Mutational analysis of a nanobody designed against an HxlR family transcriptional regulator

The starting design was a nanobody (VHH) modelled against a helical surface and adjoining loop of an HxlR family transcriptional regulator from Bacteroidota. All structures and effects on binding were predicted computationally, and none was measured. Residues are numbered sequentially along each chain, not by an antibody scheme.

Target sequence: MIPQEKDCSKAMLSIKDALEAVSGNWKLLILYALCSGPKRFTELKKEVIGITDKTLARELKNLQADKLISRHVYDKTPILIEYQITDHGRSLNKVLYELWNWGLSHRREVIG

Starting nanobody sequence: EVQLVESGGGLVQAGGSLRLSCVASGITDGLIFMAWYRQPPGNERDWVATIKLDNLYYADSVKGRFTVSRDNAKNTLYLQMNSLEPEDTATYYCWDFIQGIWGQGTLVTVSS

Structure prediction before any mutation:
Amino acid sequence: MIPQEKDCSKAMLSIKDALEAVSGNWKLLILYALCSGPKRFTELKKEVIGITDKTLARELKNLQADKLISRHVYDKTPILIEYQITDHGRSLNKVLYELWNWGLSHRREVIG
Amino acid sequence: EVQLVESGGGLVQAGGSLRLSCVASGITDGLIFMAWYRQPPGNERDWVATIKLDNLYYADSVKGRFTVSRDNAKNTLYLQMNSLEPEDTATYYCWDFIQGIWGQGTLVTVSS
């Protein structure tokens, strides 16, 4: 539910909080990739085109700190480390879907 | 309004097979991004399989035994489960990324 227009400063604070959690080029793309199942670091690197190892590692730590993903260590040979989207991370599904739709519309408008 | 209803669960002996269905009512754009999860008794919900556009993803524990598929004419997502093992005992849920909703679940019990 969008707040009433007369309380614009409160709406801006809410949007700012959301932006701090997911801003930048990469966080939402990483979350989108994890919506299809757990992934290892190397799998995320392949799926999120253009991200560097350094940036991916930093973004994963930030996403984990915001409880949007979790890091899991499994007792295998060699040890398996996977990243999973959490329930909190999955709650961004509508944001991801609306960005997806708007991005298609925007691309059509700018590139034709 | 979109609803997801799972069915096809039941009691089966180890080595047996079941096919689960998830009927999505109210969907107009097809089953674009759907997943199966399962919740073993007393445990958290675990990811099983995903269909994302034309791509299929599976948890390692079910690879080669489970197959996810869809029938857009019937708005139904399927999970074919073969070579069932007692550790596959769980309530199975379907999840729709676009709508952000879960079904009510269908119980699968695998006896030895």

Phe33 of CDR1 lay against target Tyr32, Cys35 and Ser36. In CDR2, Thr50 and Lys52 hydrogen-bonded to the target backbone at Ser36 and Tyr32, respectively, while Leu53 touched target Trp100. In CDR3, Phe97 rested on target Cys35, Asn93 and Leu96, and Ile98 on target Tyr97. The nanobody's Tyr37, Trp95 and Trp102 surrounded target Arg90, and framework Trp47 covered the target loop from Ser36 to Pro38. Each step mutated the parent sequence, meaning the best design so far, and was compared with it.

(1) G100N improved predicted binding. Gly100 of CDR3 had only grazed target Asn93, whereas the asparagine lay against target Arg90 and hydrogen-bonded to its backbone. This added contact presumably outweighed the loss of the bond between Lys52 and the backbone of target Tyr32. The variant became the parent sequence.

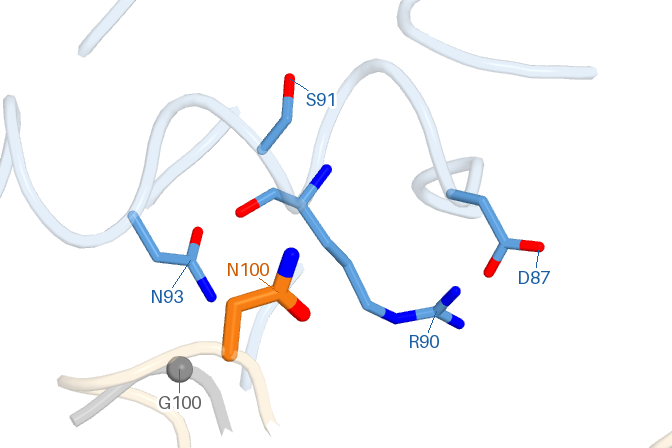
G100N beside target Asp87, Arg90, Ser91 and Asn93, with the old side chain in gray, the new one in orange and target residues in blue. Throughout, dashed lines are the polar contacts of just the one model drawn; only those that persist from model to model count as bonds in the text.

(2) With K52L, predicted binding was far weaker. Lys52 had lain against target Tyr32 and Ser36, and without it the nanobody could not be placed with confidence. Leucine keeps a hydrocarbon surface but lacks lysine's reach and charged amine, which this site may need.

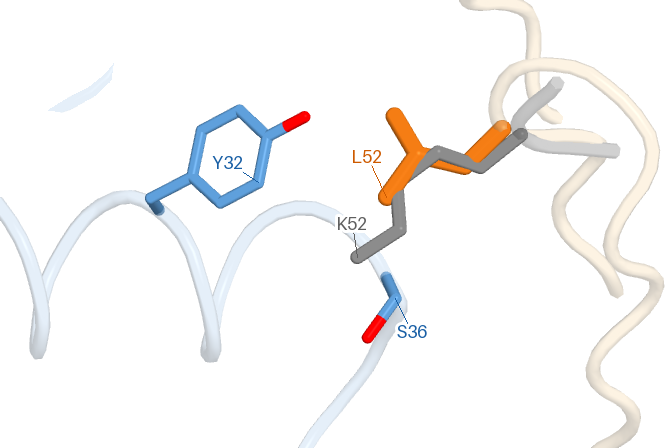
K52L with target Tyr32 and Ser36.

(3) T50Q+K52I+Y57Q was strongly disfavored by the calculation, and no reliable pose emerged. All three original CDR2 residues had touched target Ser36, Thr50 through a backbone hydrogen bond. Losing the lysine may have been enough, as in step 2, but the effects could not be separated.

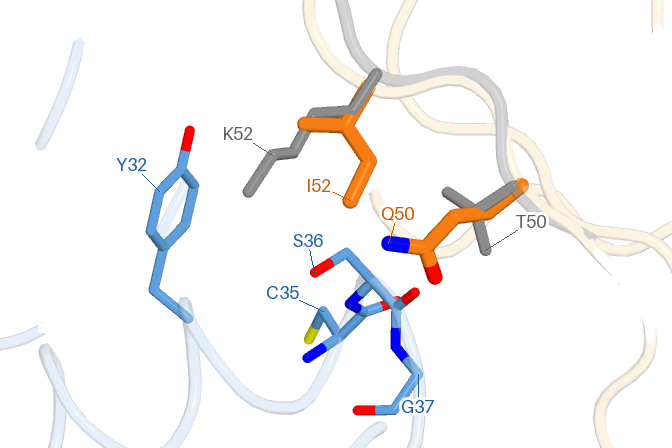
K52I and T50Q laid onto the earlier design's pose, with target Tyr32, Cys35, Ser36 and Gly37.

(4) D29E+F33S+Q99E greatly reduced predicted binding and left the binding mode uncertain. In the parent sequence, Asp29 hydrogen-bonded to target Tyr97, Phe33 leaned on target Tyr32, and Gln99 brushed target Lys94. Serine is probably too small to replace the ring contact, although either glutamate may also have contributed.

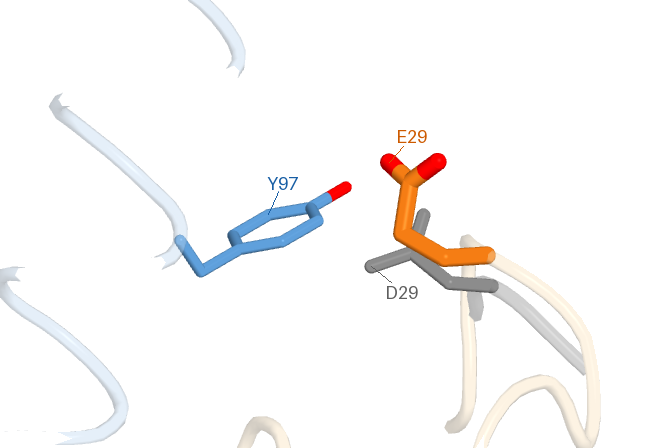
D29E with target Tyr97.

(5) Predicted binding was also much weaker for L53Y+Y57H+F97R, which had no well-defined pose. Leu53 had made slight contact with target Trp100, and Tyr57 had rested on target Ser36. Phe97 had occupied a largely nonpolar patch formed by target Tyr32, Cys35, Asn93 and Leu96, where a charged arginine would plausibly fit poorly, though that mutation was not tested alone.

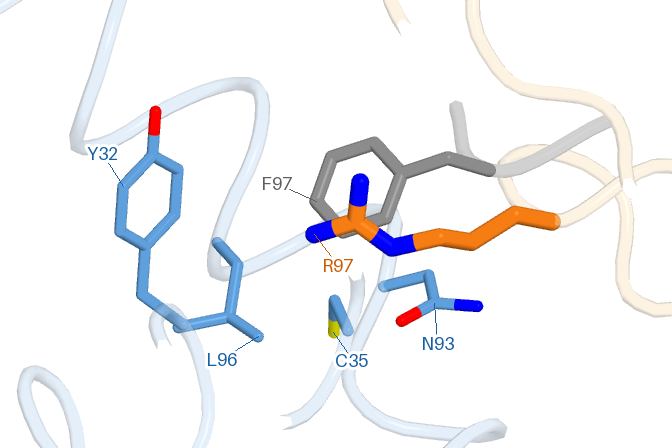
F97R with target Tyr32, Cys35, Asn93 and Leu96.

(6) F33W reduced predicted binding. The tryptophan met target Tyr32 as the phenylalanine had, but Thr50 lost its bond to the backbone of target Ser36. The larger ring gained no new partner and may have disturbed the neighboring CDR2.

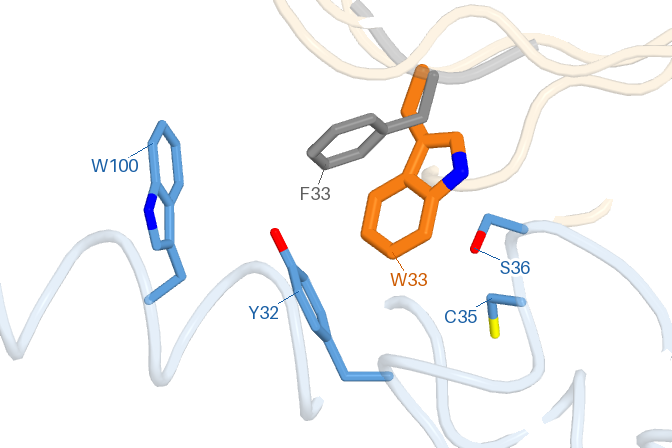
F33W with target Tyr32, Cys35, Ser36 and Trp100.

(7) The calculation strongly disfavored F33E+W95Y+Q99W and gave no dependable complex. An acid replaced the ring beside target Tyr32, a smaller aromatic replaced Trp95 against target Arg90, and a bulky one replaced Gln99 near target Lys94. Any of these could have been responsible.

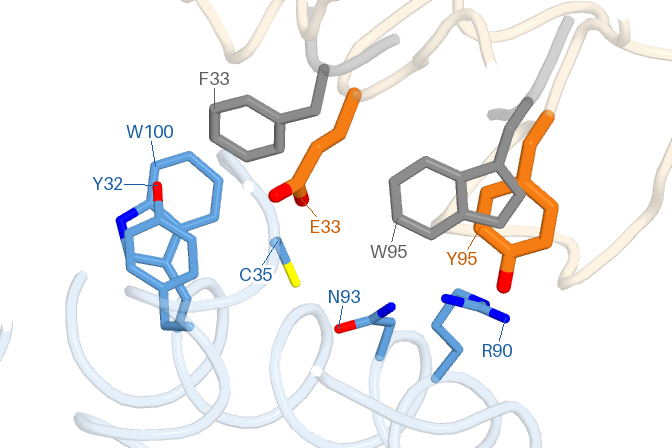
F33E and W95Y with target Tyr32, Cys35, Arg90, Asn93 and Trp100.

(8) F97S weakened predicted binding. The serine kept the main-chain hydrogen bond to target Asn93 and added another bond to that residue, but gave up the phenyl ring's contacts with target Tyr32, Cys35 and Leu96. Thr50 moved its backbone bond from target Ser36 to Cys35, and Lys52 regained its bond to target Tyr32. The polar gains apparently did not make up for the lost nonpolar surface.

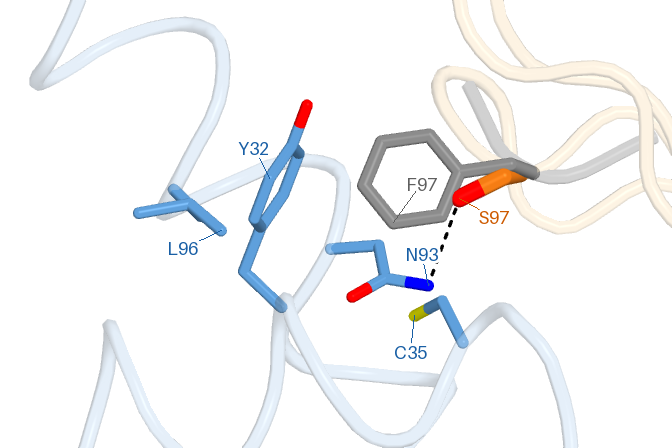
F97S with target Tyr32, Cys35, Asn93 and Leu96.

(9) Predicted binding fell sharply with N100E. The longer glutamate left target Arg90, giving up the backbone hydrogen bond, and settled against target Ser91 and Lys94. Phe97 also lost its bond to target Asn93 and its contact with target Leu96, suggesting that CDR3 had been unsettled.

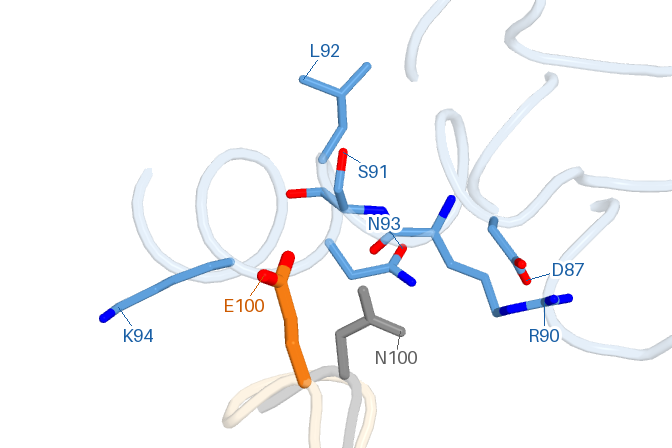
N100E with target Asp87, Arg90, Ser91, Asn93 and Lys94.

(10) D29E+K52T+L53W made predicted binding much weaker, with no trustworthy pose. The mutations lengthened the acid that bonded to target Tyr97, shortened the residue lying on target Tyr32 and Ser36, and added bulk near target Trp100. The result agreed with a need for Lys52 but did not isolate it.

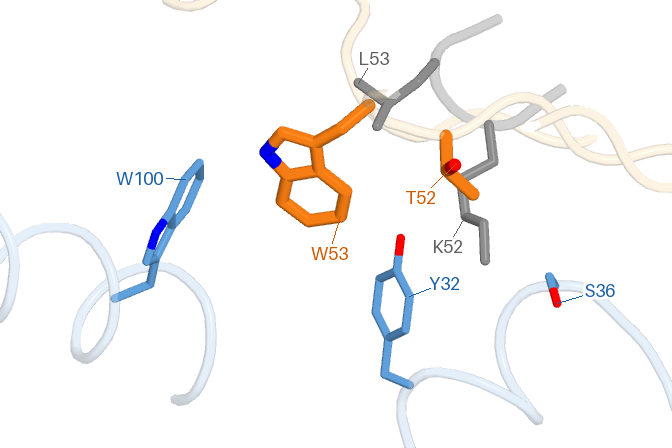
K52T and L53W with target Tyr32, Ser36 and Trp100.

(11) N100D was disfavored, though less severely than N100E. Aspartate is nearly the same shape as asparagine, yet it only skimmed target Arg90 and Ser91 and lost the backbone hydrogen bond. A carboxylate cannot donate a bond to a backbone carbonyl as an amide can, which may explain why both acids fared worse. Asn100 was retained.

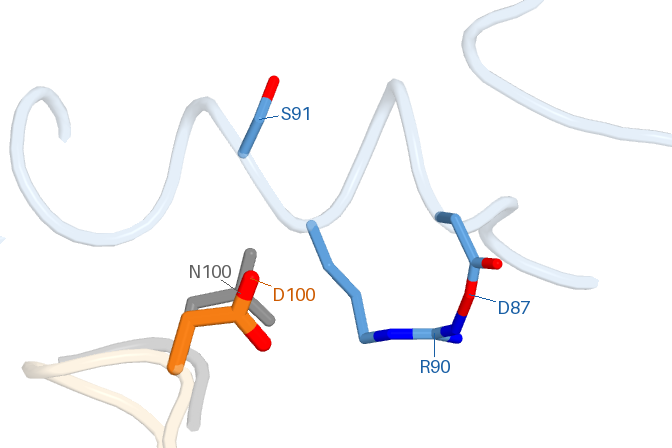
N100D with target Asp87, Arg90 and Ser91.

(12) Predicted binding was stronger with D29K+F33H+F97M. His33 kept a ring against target Tyr32 and added a hydrogen bond to it. Met97 preserved nonpolar contact with target Tyr32 and Cys35 and the main-chain bond to target Asn93, although it no longer reached target Leu96. Lys29 gave up the aspartate's bond to target Tyr97. Nearby, Lys52 bonded to target Ser36 and the Tyr32 backbone, while Thr50 switched to the backbone of target Cys35. The richer polar network may explain the gain, but no single mutation could be credited, and all three entered the parent sequence.

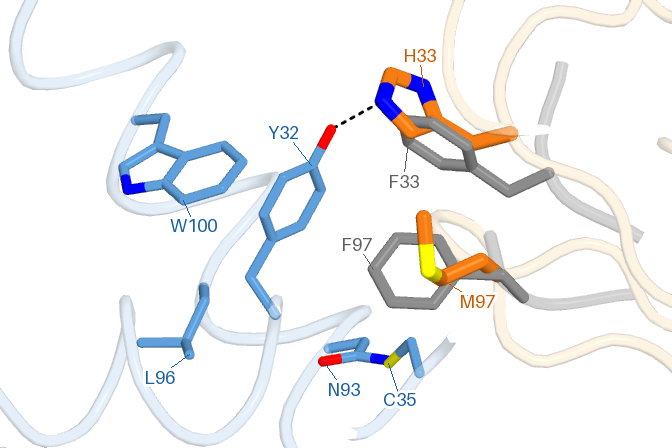
F97M and F33H with target Tyr32, Cys35, Asn93, Leu96 and Trp100.

(13) W95Y+M97L+I98L markedly reduced predicted binding. Tyr95 kept the contact with target Arg90 but lost target Cys35, Leu97 lost target Tyr32, and Leu98 stayed on target Tyr97. The nanobody shifted, separating Asn100 from target Arg90 and breaking the bond between Lys52 and target Ser36. Each mutation was conservative, so the combined change in CDR3 shape was the likely cause.

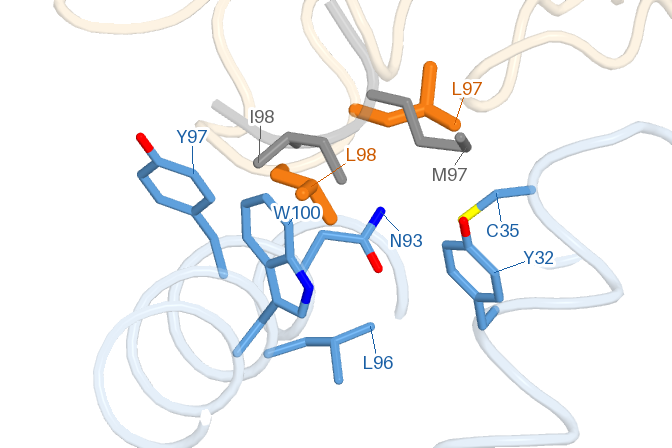
I98L and M97L with target Tyr32, Cys35, Asn93, Leu96, Tyr97 and Trp100.

(14) I32D+I98V was favored by the calculation and was carried forward. Position 32 of CDR1 made no persistent contact as either residue, and the smaller Val98 rested on target Tyr97 as isoleucine had. The contacts therefore did not explain the improvement.

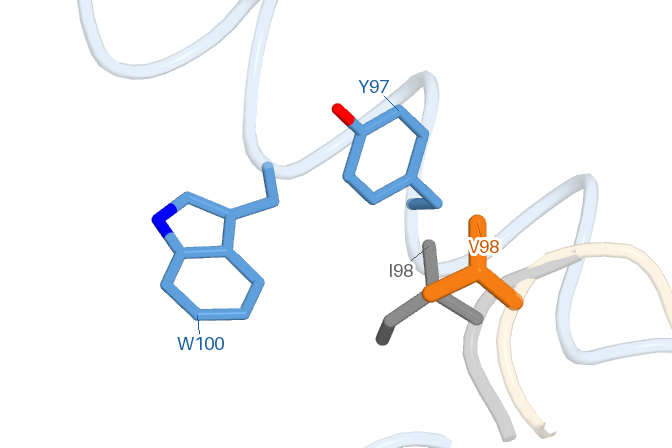
I98V with target Tyr97 and Trp100.

(15) For H33W+K52L, predicted binding was far weaker. In the parent sequence, Lys52 now formed a salt bridge with target Glu47 as well as its two hydrogen bonds, despite lying near target Lys39. Leucine offered only nonpolar contact with target Tyr32 and Cys35. Trp33 reached target Leu96 and Tyr97 but lost the histidine's bond to target Tyr32. In the framework, Tyr37 lost its hydrogen bond to target Arg90, and Arg45 its salt bridge with target Asp87. New CDR1 contacts evidently did not compensate.

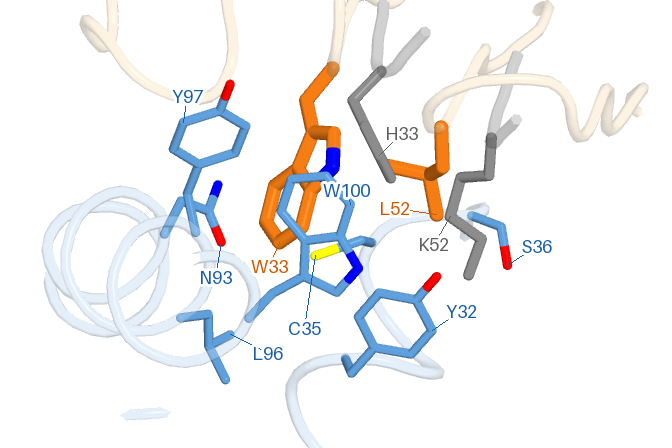
K52L and H33W with target Tyr32, Cys35, Ser36, Leu96, Tyr97 and Trp100.

(16) K52L+L53V likewise reduced predicted binding greatly. Leu52 touched only target Tyr32, and the shorter Val53 fell away from target Trp100. Although unmutated, His33 lost its contacts with both aromatic residues, suggesting that these CDR2 side chains helped hold CDR1 in place.

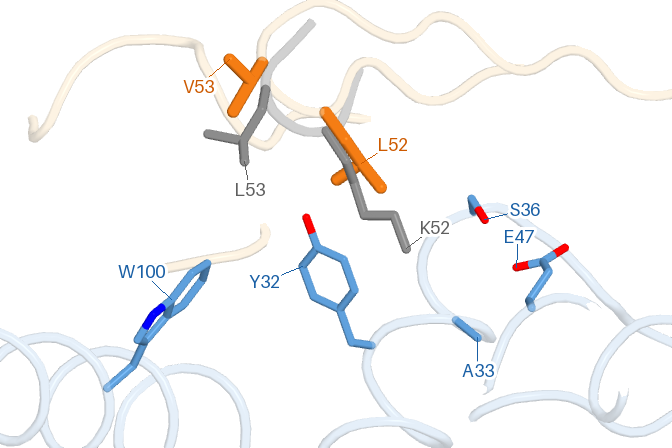
K52L and L53V with target Tyr32, Ser36, Glu47 and Trp100.

(17) H33W+L53V gave weaker predicted binding, but by a smaller margin. Val53 stayed on target Trp100, and Trp33 spread across target Tyr32, Leu96, Tyr97 and Trp100. However, the hydrogen bonds from position 33 to target Tyr32 and from Thr50 to target Cys35 disappeared, as did the polar links of Tyr37 and Arg45. Each mutation had fared worse when paired with K52L, which again implicated the loss of lysine.

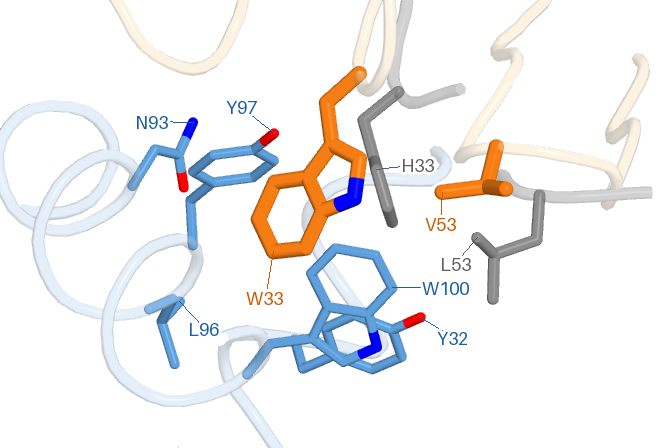
H33W and L53V with target Tyr32, Leu96, Tyr97 and Trp100.

(18) H33W+L53V+W95D was also disfavored relative to the parent sequence. Asp95 exchanged the tryptophan's packing against target Cys35 and Arg90 for a salt bridge with that arginine. The other contacts changed as in step 17, and the new charge pair did not offset the losses.

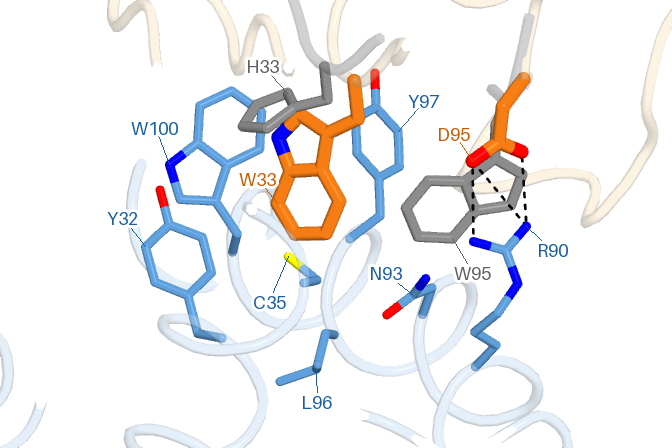
H33W and W95D with target Tyr32, Cys35, Arg90, Leu96, Tyr97 and Trp100.

The best design overall was that of step 14, carrying D29K+I32D+F33H+F97M+I98V+G100N. Its predicted binding was far stronger than that of the starting design, although the modelled interface was only moderately confident.

Final nanobody sequence: EVQLVESGGGLVQAGGSLRLSCVASGITKGLDHMAWYRQPPGNERDWVATIKLDNLYYADSVKGRFTVSRDNAKNTLYLQMNSLEPEDTATYYCWDMVQNIWGQGTLVTVSS

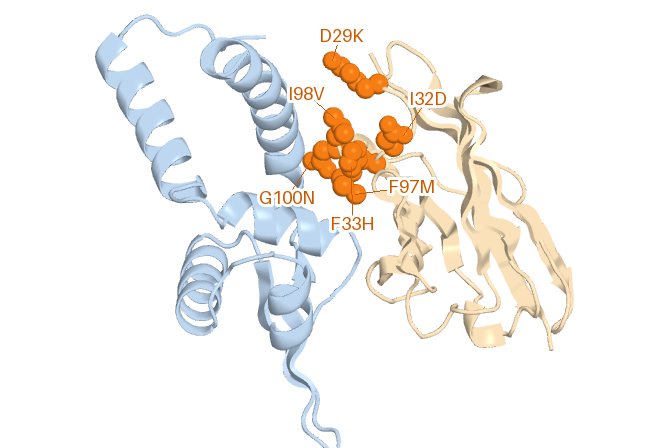
The final complex, with the target in pale blue, the nanobody in pale orange and the side chains that differ from the start as orange spheres.

The predictions favored a binder that engaged both the Tyr32 to Ser36 region of the target and the helix bearing Arg90. At the first site, the clearest preference was for Lys52, whose long, charged side chain reached target Tyr32, Ser36 and Glu47; every variant lacking it fared far worse. A compact ring at position 33 appeared to suit target Tyr32, with histidine also supplying a hydrogen bond, while Thr50, Trp47 and Tyr57 covered the adjacent loop. Position 97 favored a sizeable nonpolar residue, phenylalanine or methionine, against target Cys35, and Leu53 and Val98 supplied aliphatic contacts with target Trp100 and Tyr97. Target Arg90 was enclosed by Tyr37, Trp95, Trp102 and a neutral amide at position 100, with Arg45 paired to target Asp87 nearby. The calculations argued against replacing Lys52, against tryptophan at 33, against serine at 97, and against an acid at 100 despite the nearby arginine.